Nanobody substitutions against a Bacteroidota SH3 domain-containing protein

The target was an SH3 domain-containing protein from unclassified Bacteroidota, possibly one domain of it: MMDRYITIKPWETNAPYHLELLANDLVQVAEKQPDKPEWKDWIWCHDSINSGWVPKHLIAILNNNTGKVLDNYSAKELSIGAGEVITGIQEYCGWVWSVNDESGEKGWLPEEILLKLSA

The starting binder was this nanobody, numbered sequentially along the chain: QVQLVESGGGSAQPGGSLRLSCAVSGSTSDILIVGWFRQAPGKQRELVARIDSITGIINYADSVKGRFTISRDNGWNTVYLQSNSLKPEDSAVYYCNVVVTSDSPPNGDYYWGQGTQVTVSS

A model of the two together, with the target as the first chain:
């Protein structure tokens, strides 16, 4: 069941790039990962050009430095103003993969800026 | 918060060299990536070179491979770009970049300097 939300604060990323991964892609995964408790369910990955966090359940570790992507993944964040309505597709560890209802654009938004709309 | 200050830009002749520096200060715990981007008038900002501090992997844009070298000091307080065999096409504002883990999956937090101009005569 997809839920609708209204943004209570603006969100904008200044990242010029983000990971775009397809199922069966190979990524590099460092043997040592950043030690941040709030990120324990994410894994830092590197493709040929970009680095970024990927949900751990999407990466199967093949050896010390290589992982296989299990399903398509985009690290894109949605840029949006306050007071905008979005549809939440999937929640993961404090983030919501969302659709901007007006533009149709998809991307992650942090749960902390979203207020669920009542039915 | 991270503060970045670039230096070393200026004018060069074709075939010349410049060494860009980026002083990194502030809350620098958990640096993930350091790098250099550039932006020519009317173009999008593009990656020039970067170091992933976790994997040690270094990447260069194809247009600068073999000519540019990214490096850093032991403490990640200074990042360098040695820019050799300069071409007019390398003329751009060069930006230092640092990515840290502190606030934002899935991409981390990007910090940018104000940029330093590199101009190579035609």
């Amino acid at each position: 069941m997809m839920d609708r939300y209204i943004t209570i604060k603006p969100w904008e990323t200044n990242a010029p790039y983000h990971l775009e991964l397809l199922a069966n892609d190979l990524v590099q995964v460092a043997e040592k990962q950043p030690d941040k408790p709030e990120w324990k369910d994410w894994i830092w990955c590197h493709d040929s050009i970009n680095s970024g966090w990927v949900p751990k359940h999407l990466i199967a570790i093949l050896n010390n430095n290589t992982g296989k992507v299990l399903d398509n993944y985009s690290a894109k964040e949605l840029s949006i103003g306050a007071g905008e309505v979005i549809t939440g597709i999937q929640e993961y560890c404090g983030w919501v993969w969302s659709v901007n209802d007006e533009s149709g654009e998809k991307g992650w938004l942090p749960e902390e800026i979203l207020l669920k709309l009542s039915a | 918060q991270v503060q970045l200050v670039e230096s070393g830009g200026g004018s060069a002749q074709p075939g010349g060299s410049l060494r860009l520096s980026c002083a990194v200060s502030g809350s620098t715990s958990d640096i993930l990536i350091v790098g250099w981007f550039r932006q020519a008038p009317g173009k999008q900002r593009e990656l020039v070179a970067r170091i992933d501090s976790i994997t040690g992997i270094i990447n260069y844009a194809d247009s600068v491979k073999g000519r540019f070298t990214i490096s850093r000091d032991n403490g990640w307080n200074t990042v360098y770009l040695q820019s050799n065999s300069l071409k007019p096409e390398d003329s751009a504002v060069y930006y230092c970049n640092v990515v840290v883990t502190s606030d934002s999956p899935p991409n981390g937090d990007y910090y940018w300097g104000q940029g330093t101009q590199v101009t190579v005569s035609s």

All structures and outcomes here are computed predictions, and none was confirmed by experiment.

Variant 1 changed N to Q at position 107 and Y to L at position 110, both in CDR3. N107 had hydrogen-bonded to the target's E77 and A75 backbone, while Y110 lay along target N14, A15 and P16. The result was a poorer predicted binder, and the starting sequence remained the working design. The complex could not be modelled reliably, so the new contacts and each substitution's share of the loss were unknown.

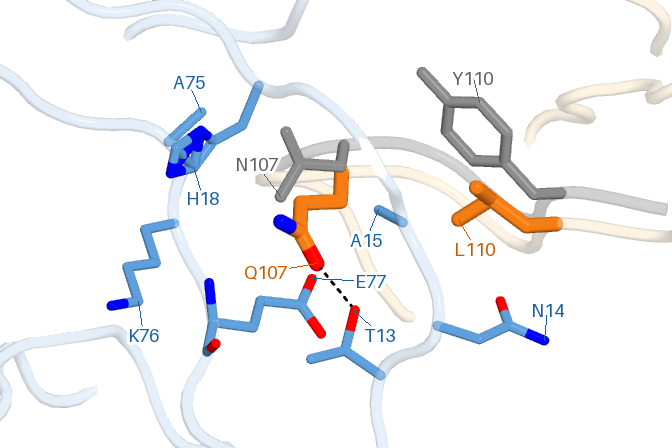
N to Q at position 107 and Y to L at position 110 near target N14, A15, A75 and E77, with old side chains gray, new ones orange and target residues blue. Throughout, dashed lines are the polar contacts of just the one model drawn; the text counts only contacts that most of the models share.

Variant 2 changed P to F at position 106 and Y to W at position 110. P106, in CDR3, had sat against target A75, E77, W95 and W108 and shared a backbone hydrogen bond with W53; Y110 had covered target N14 to P16. This was a far better predicted binder and became the working design. F106 lost the W53 bond but added target W42 and Y73, while W110 kept a backbone bond to target N14 and extended to Y17. Larger rings probably covered these aromatic surfaces more fully, though neither substitution was tested alone.

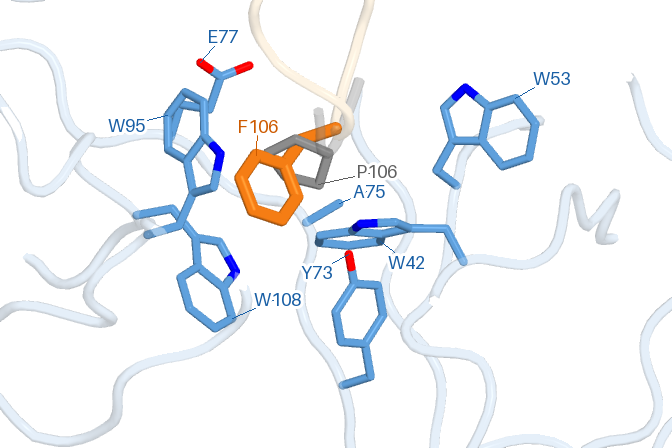
P to F at position 106, with target W42, W53, Y73, W95 and W108.

Variant 3 changed S to V at position 102 and S to D at position 104, in CDR3. S102 had only grazed target W39, whereas S104 hydrogen-bonded to target E77 and rested on W95. The pair gave a far poorer predicted binder and was dropped. V102 remained peripheral, but D104 put a negative charge beside E77. Trading a hydrogen bond for repulsion was the likelier cause.

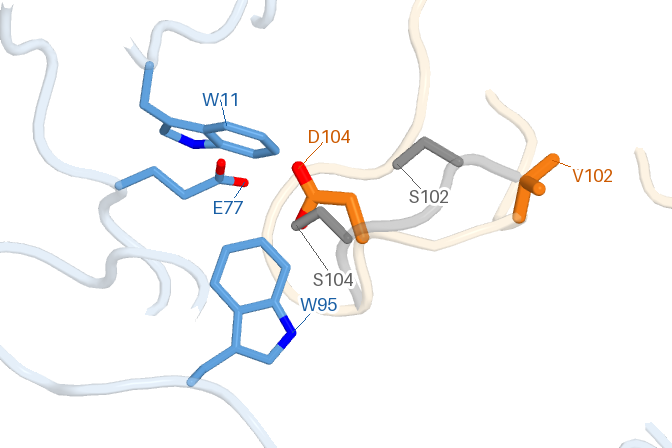
S to D at position 104 and S to V at position 102, with target W11, E77 and W95.

Variant 4 changed L to Y at position 32 in CDR1, where the leucine had leaned on target W44. Predicted binding was about the same, and the working design stood. Y32 also leaned on W44, with no hydrogen bond from its hydroxyl. Elsewhere, binder R50 gained a bond to target S51 and binder D30 lost its salt bridge to target K36. The ring apparently did little more than the leucine here.

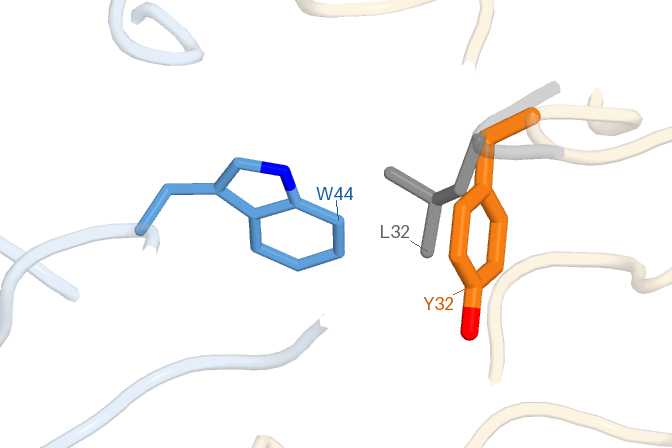
L to Y at position 32, with target W44.

Variant 5 changed I to H at position 57, T to F at position 101 and W to L at position 110. I57, in CDR2, had touched target Q28 and H46; T101, in CDR3, had brushed W39; and W110 had spanned the target's N14 to Y17. A poorer predicted binder resulted and was not kept. F101 gained contact with target K36, W39 and W53, but H57 lost Q28, and L110 lost Y17 and the backbone bond to N14. Those losses may have outweighed the gain.

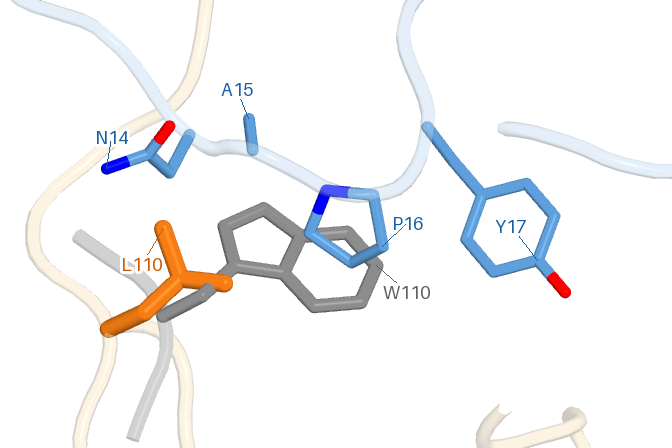
W to L at position 110, with target N14, A15, P16 and Y17.

Variant 6 changed D to N at position 52 in CDR2. The aspartate had hydrogen-bonded to target W44 and S51. This substitution alone made a far poorer predicted binder, and D52 was retained. N52 formed neither bond and hardly reached the target. A carboxylate can accept hydrogen bonds on both oxygens, and replacing one with an amide nitrogen, a donor, probably spoiled the match to the tryptophan NH and serine hydroxyl.

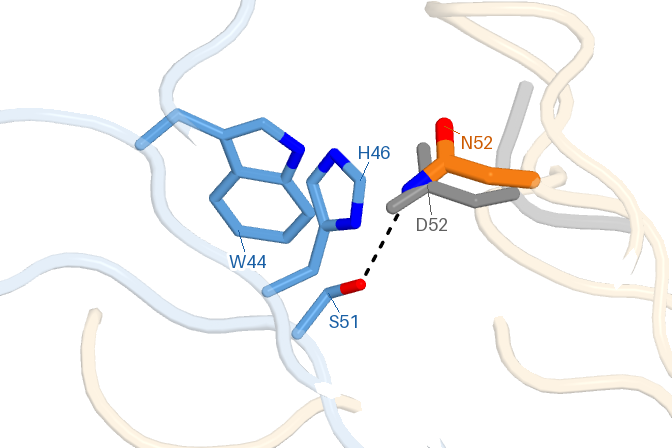
D to N at position 52, with target W44, H46 and S51.

Variant 7 changed I to F at position 57 and N to Q at position 59, both in CDR2. I57 had rested on target Q28 and H46, and N59 had hydrogen-bonded to H46. The variant was a poorer predicted binder and was set aside. F57 kept only H46, while the longer Q59 turned to target I49 and the S48 backbone. As with histidine at 57, the Q28 contact disappeared, hinting that a ring fitted less well than isoleucine.

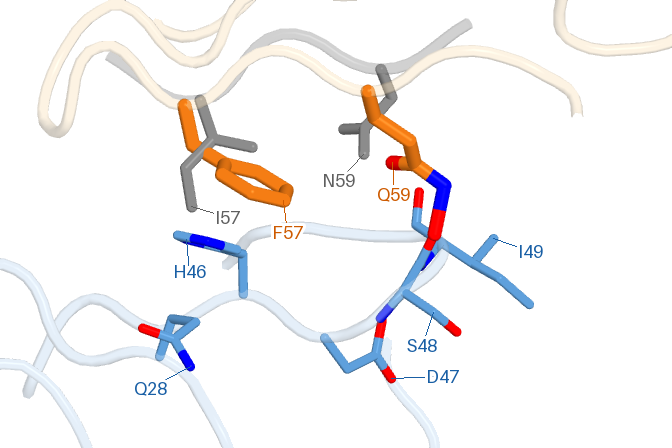
N to Q at position 59 and I to F at position 57, with target Q28, H46, S48 and I49.

Variant 8 changed P to D at position 105. This CDR3 proline had nestled among target W39, W42, W53 and W95. The change produced a poorer predicted binder, so the proline stayed. D105 left the tryptophans and lay near the like-charged target E77, and binder S104 lost its hold on E77 and W95. Proline's compact nonpolar ring probably both suited the aromatic cluster and held the loop in shape.

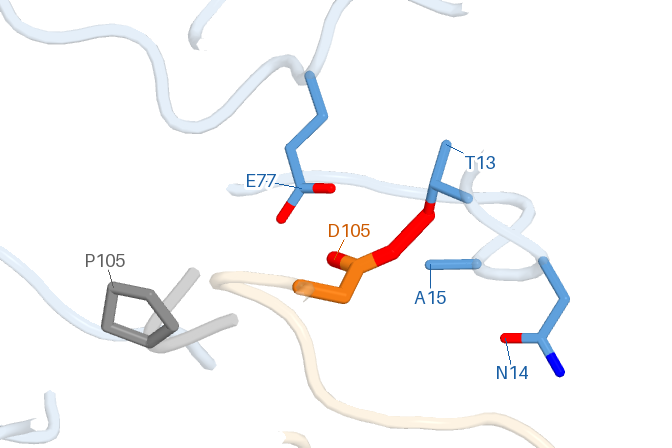
P to D at position 105, with target N14, A15 and E77 and the old binder laid onto the new pose.

Variant 9 changed D to Y at position 52, N to H at position 59 and P to K at position 105. D52 had bonded to target W44 and S51, N59 to H46, and P105 had occupied the target's tryptophan cluster. Together they made a far poorer predicted binder, which was discarded. Y52 moved to target H46 and the I49 backbone, H59 to S48, and K105 to the E12 backbone. These new hydrogen bonds apparently could not replace the anchors at 52 and 105.

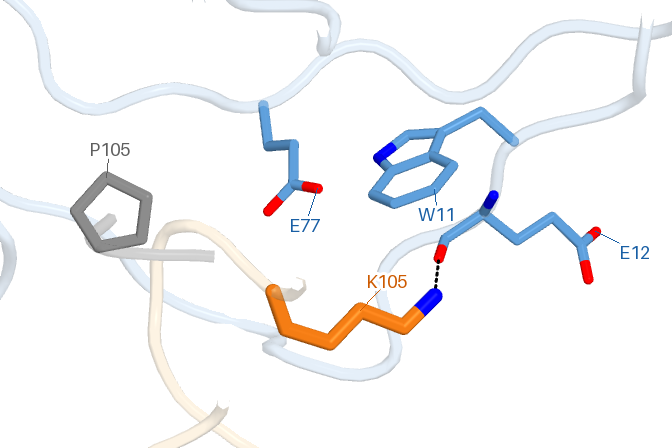
P to K at position 105, with target W11, E12 and E77 and the old binder laid onto the new pose.

Variant 10 changed D to S at position 30, L to Y at position 32 and T to K at position 101. In CDR1, D30 had formed a salt bridge with target K36 and L32 had touched W44; T101 had skimmed target W39. The combination was a better predicted binder and became the working design. S30 had no consistent partner, but Y32 now hydrogen-bonded to target D35 and W53 while staying on W44, and K101 lay against D35. Since tyrosine alone had made no difference, its benefit, if any, probably depended on the accompanying changes.

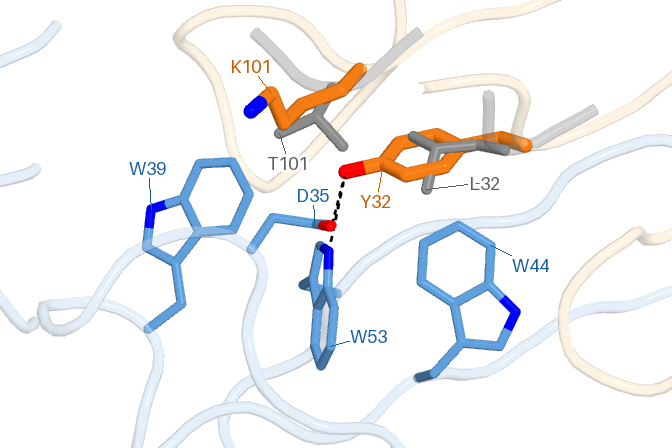
L to Y at position 32 and T to K at position 101, with target D35, W39, W44 and W53.

Variant 11 changed R to Y at position 50 and D to E at position 52, in CDR2. R50 had run along target S48 and I49, bonding to S51 and the D47 backbone, and D52 had bonded to W44 and S51. This was a far poorer predicted binder and was not carried forward. E52 preserved both bonds, but Y50 kept only the one to D47, and binder Y32 lost its bond to target W53. Arginine's reach and multiple donors were probably missed, although the longer acid may also have shifted the fit.

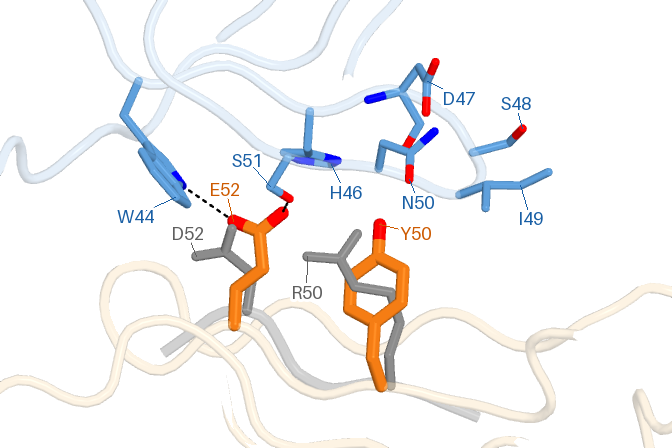
R to Y at position 50 and D to E at position 52, with target W44, D47, S48, I49 and S51.

Variant 12 changed I to V at position 33 in CDR1, where the isoleucine had pressed against target S51. It proved a better predicted binder and became the working design. V33 scarcely reached S51. Binder N107 gained target H18, while binder R50 lost S48 and F106 lost Y73. These contacts did not clearly explain the improvement.

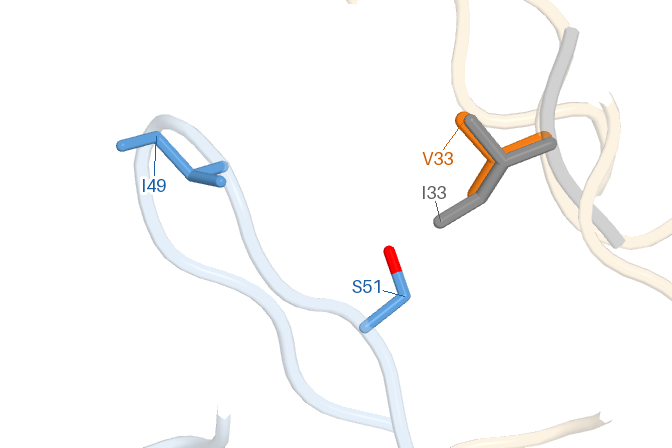
I to V at position 33, with target I49 and S51.

Variant 13 changed K to D at position 101 and W to Y at position 110. K101 had lain against target D35 and W39, and W110 against A15, P16 and Y17. The outcome was a far poorer predicted binder, and both were rejected. D101 formed a salt bridge with target K36, but binder Y32 lost target D35, and Y110 fell short of Y17. An acid may have unsettled the arrangement around D35, and the smaller ring may have added to the loss.

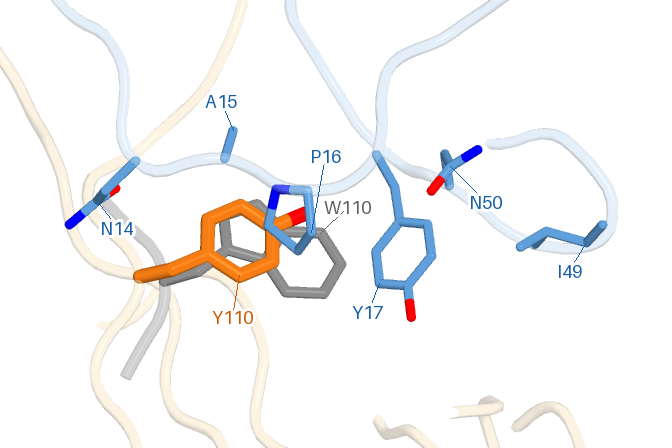
W to Y at position 110, with target N14, A15, P16 and Y17.

Variant 14 changed Y to F at position 32, R to Y at position 50 and G to N at position 108. Y32 had bonded to target D35 and W53, R50 to H46, S51 and the D47 and I49 backbone, and G108, in CDR3, had been marginally in contact with target N14 and A15. The three yielded a far poorer predicted binder, leaving the working design unchanged. No dependable placement emerged. Removing the tyrosine hydroxyl and the arginine's donors plausibly cost hydrogen bonds, but the cause could not be pinned down.

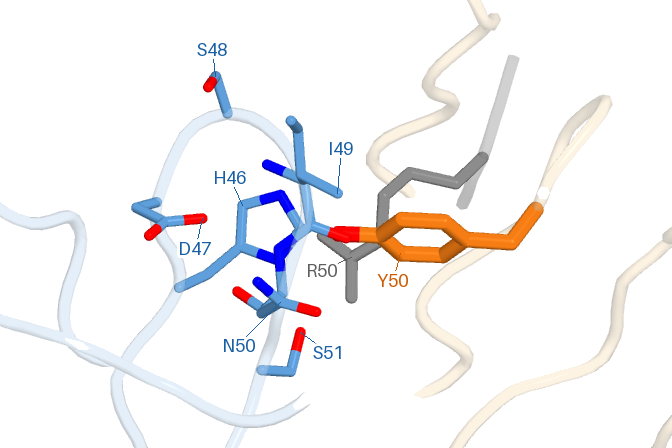
R to Y at position 50, with target H46, D47, I49 and S51.

Variant 15 changed Y to N at position 32, D to G at position 52 and F to D at position 106. Y32 and D52 had both touched target W44 and bonded to residues around it, while F106 had sat against target W42, A75, E77, W95 and W108. This too was a far poorer predicted binder and was dropped. Its position on the target was uncertain. Losing two rings and the carboxylate at 52 probably removed too much of the interface at once.

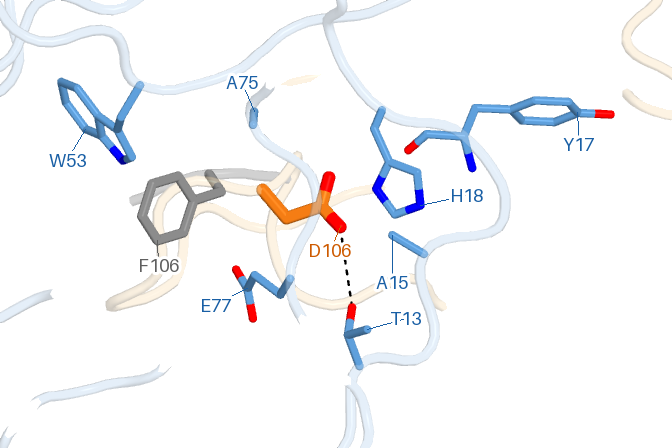
F to D at position 106, with target Y17, W53, A75 and E77.

Variant 16 changed I to Y at position 54 and P to M at position 105. I54, in CDR2, had contacted target K32 and W44, and P105 had sat among the target's tryptophans with a backbone bond to W53. A far poorer predicted binder came out, and neither was kept. Y54 touched target P34 instead, M105 moved to T13 and N14, and binder Y32 lost its hydrogen bonds. Methionine left the cluster just as aspartate and lysine had, suggesting that proline's shape mattered beyond being nonpolar.

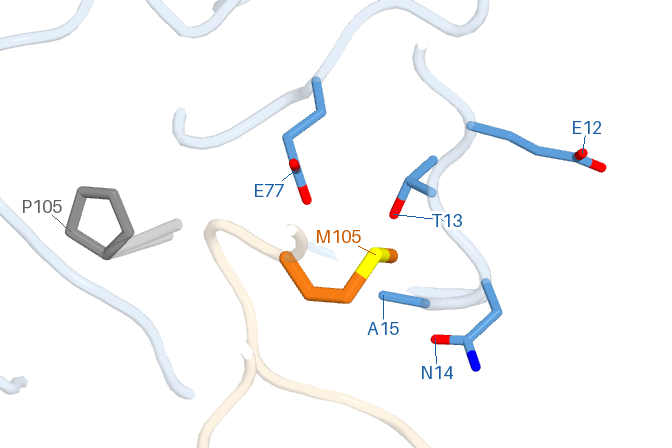
P to M at position 105, with target T13, N14 and E77 and the old binder laid onto the new pose.

Variant 17 changed T to Y at position 55 in CDR2 and D to T at position 103 in CDR3. T55 had hydrogen-bonded to target H46, and D103 had formed a salt bridge with target K36. The pair made a far poorer predicted binder and was not adopted. Y55 spread over target A30, K32 to P34 and W44, but T103 only brushed W11 and W95, and binder Y32 lost target D35. The broader contact apparently did not repay the lost polar pairings.

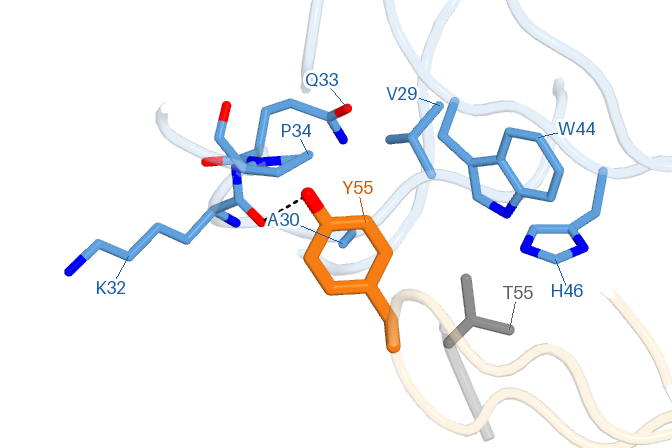
T to Y at position 55, with target A30, K32, Q33, P34, W44 and H46.

Variant 18 changed Y to R at position 32. The tyrosine had rested on target D35 and W44 and bonded to D35 and W53. Arginine gave a poorer predicted binder, so Y32 stayed. R32 kept W44 but bonded to the target's S51 backbone, without pairing with D35. In this background, a rigid ring probably positioned a polar tip between D35 and W53 better than a flexible chain could.

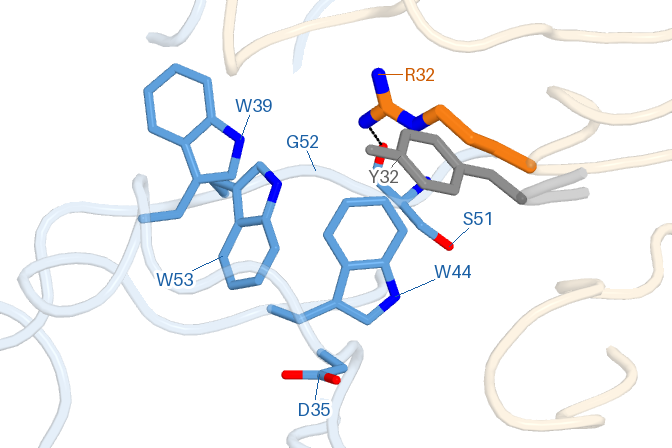
Y to R at position 32, with target D35, W44, S51 and W53.

The best design overall was variant 12, a far better predicted binder than the start, with a confidently modelled interface. It carried S30, Y32, V33, K101, F106 and W110: QVQLVESGGGSAQPGGSLRLSCAVSGSTSSIYVVGWFRQAPGKQRELVARIDSITGIINYADSVKGRFTISRDNGWNTVYLQSNSLKPEDSAVYYCNVVVKSDSPFNGDWYWGQGTQVTVSS

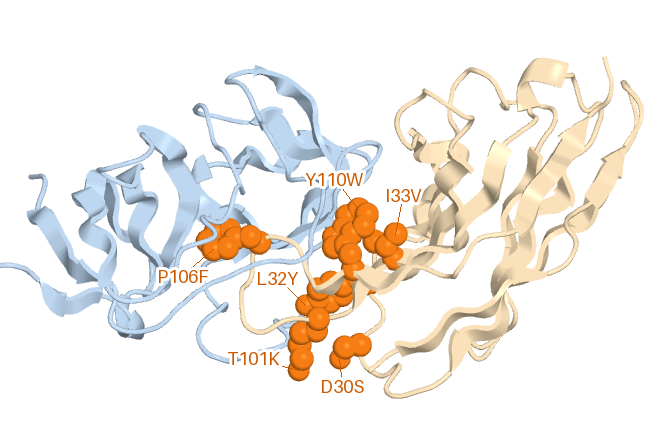
The final complex, with the target pale blue, the binder pale orange and side chains that differ from the start as orange spheres.

The predictions favored nonpolar rings in CDR3: proline at 105 among target W39, W42, W53 and W95, phenylalanine at 106 against W42, W95 and W108, and tryptophan at 110 along A15 to Y17. Small polar residues, S104 and N107, supplied hydrogen bonds to target E77. In CDR2 they favored aspartate at 52 for target W44 and S51, and arginine at 50 for the H46 to S51 stretch. Around target D35 and K36, the preferred binder set was Y32, K101 and D103, with the smaller valine at 33. Only the preferences at 32, 33, 52 and 105 were backed by single substitutions.

The predictions argued against acids near target E77, replacing binder P105, and even the conservative amide at 52. Variants with rings at 50, 54, 55 or 57 also fared worse, though always alongside other changes. New contacts generally did not compensate when these anchors were disturbed.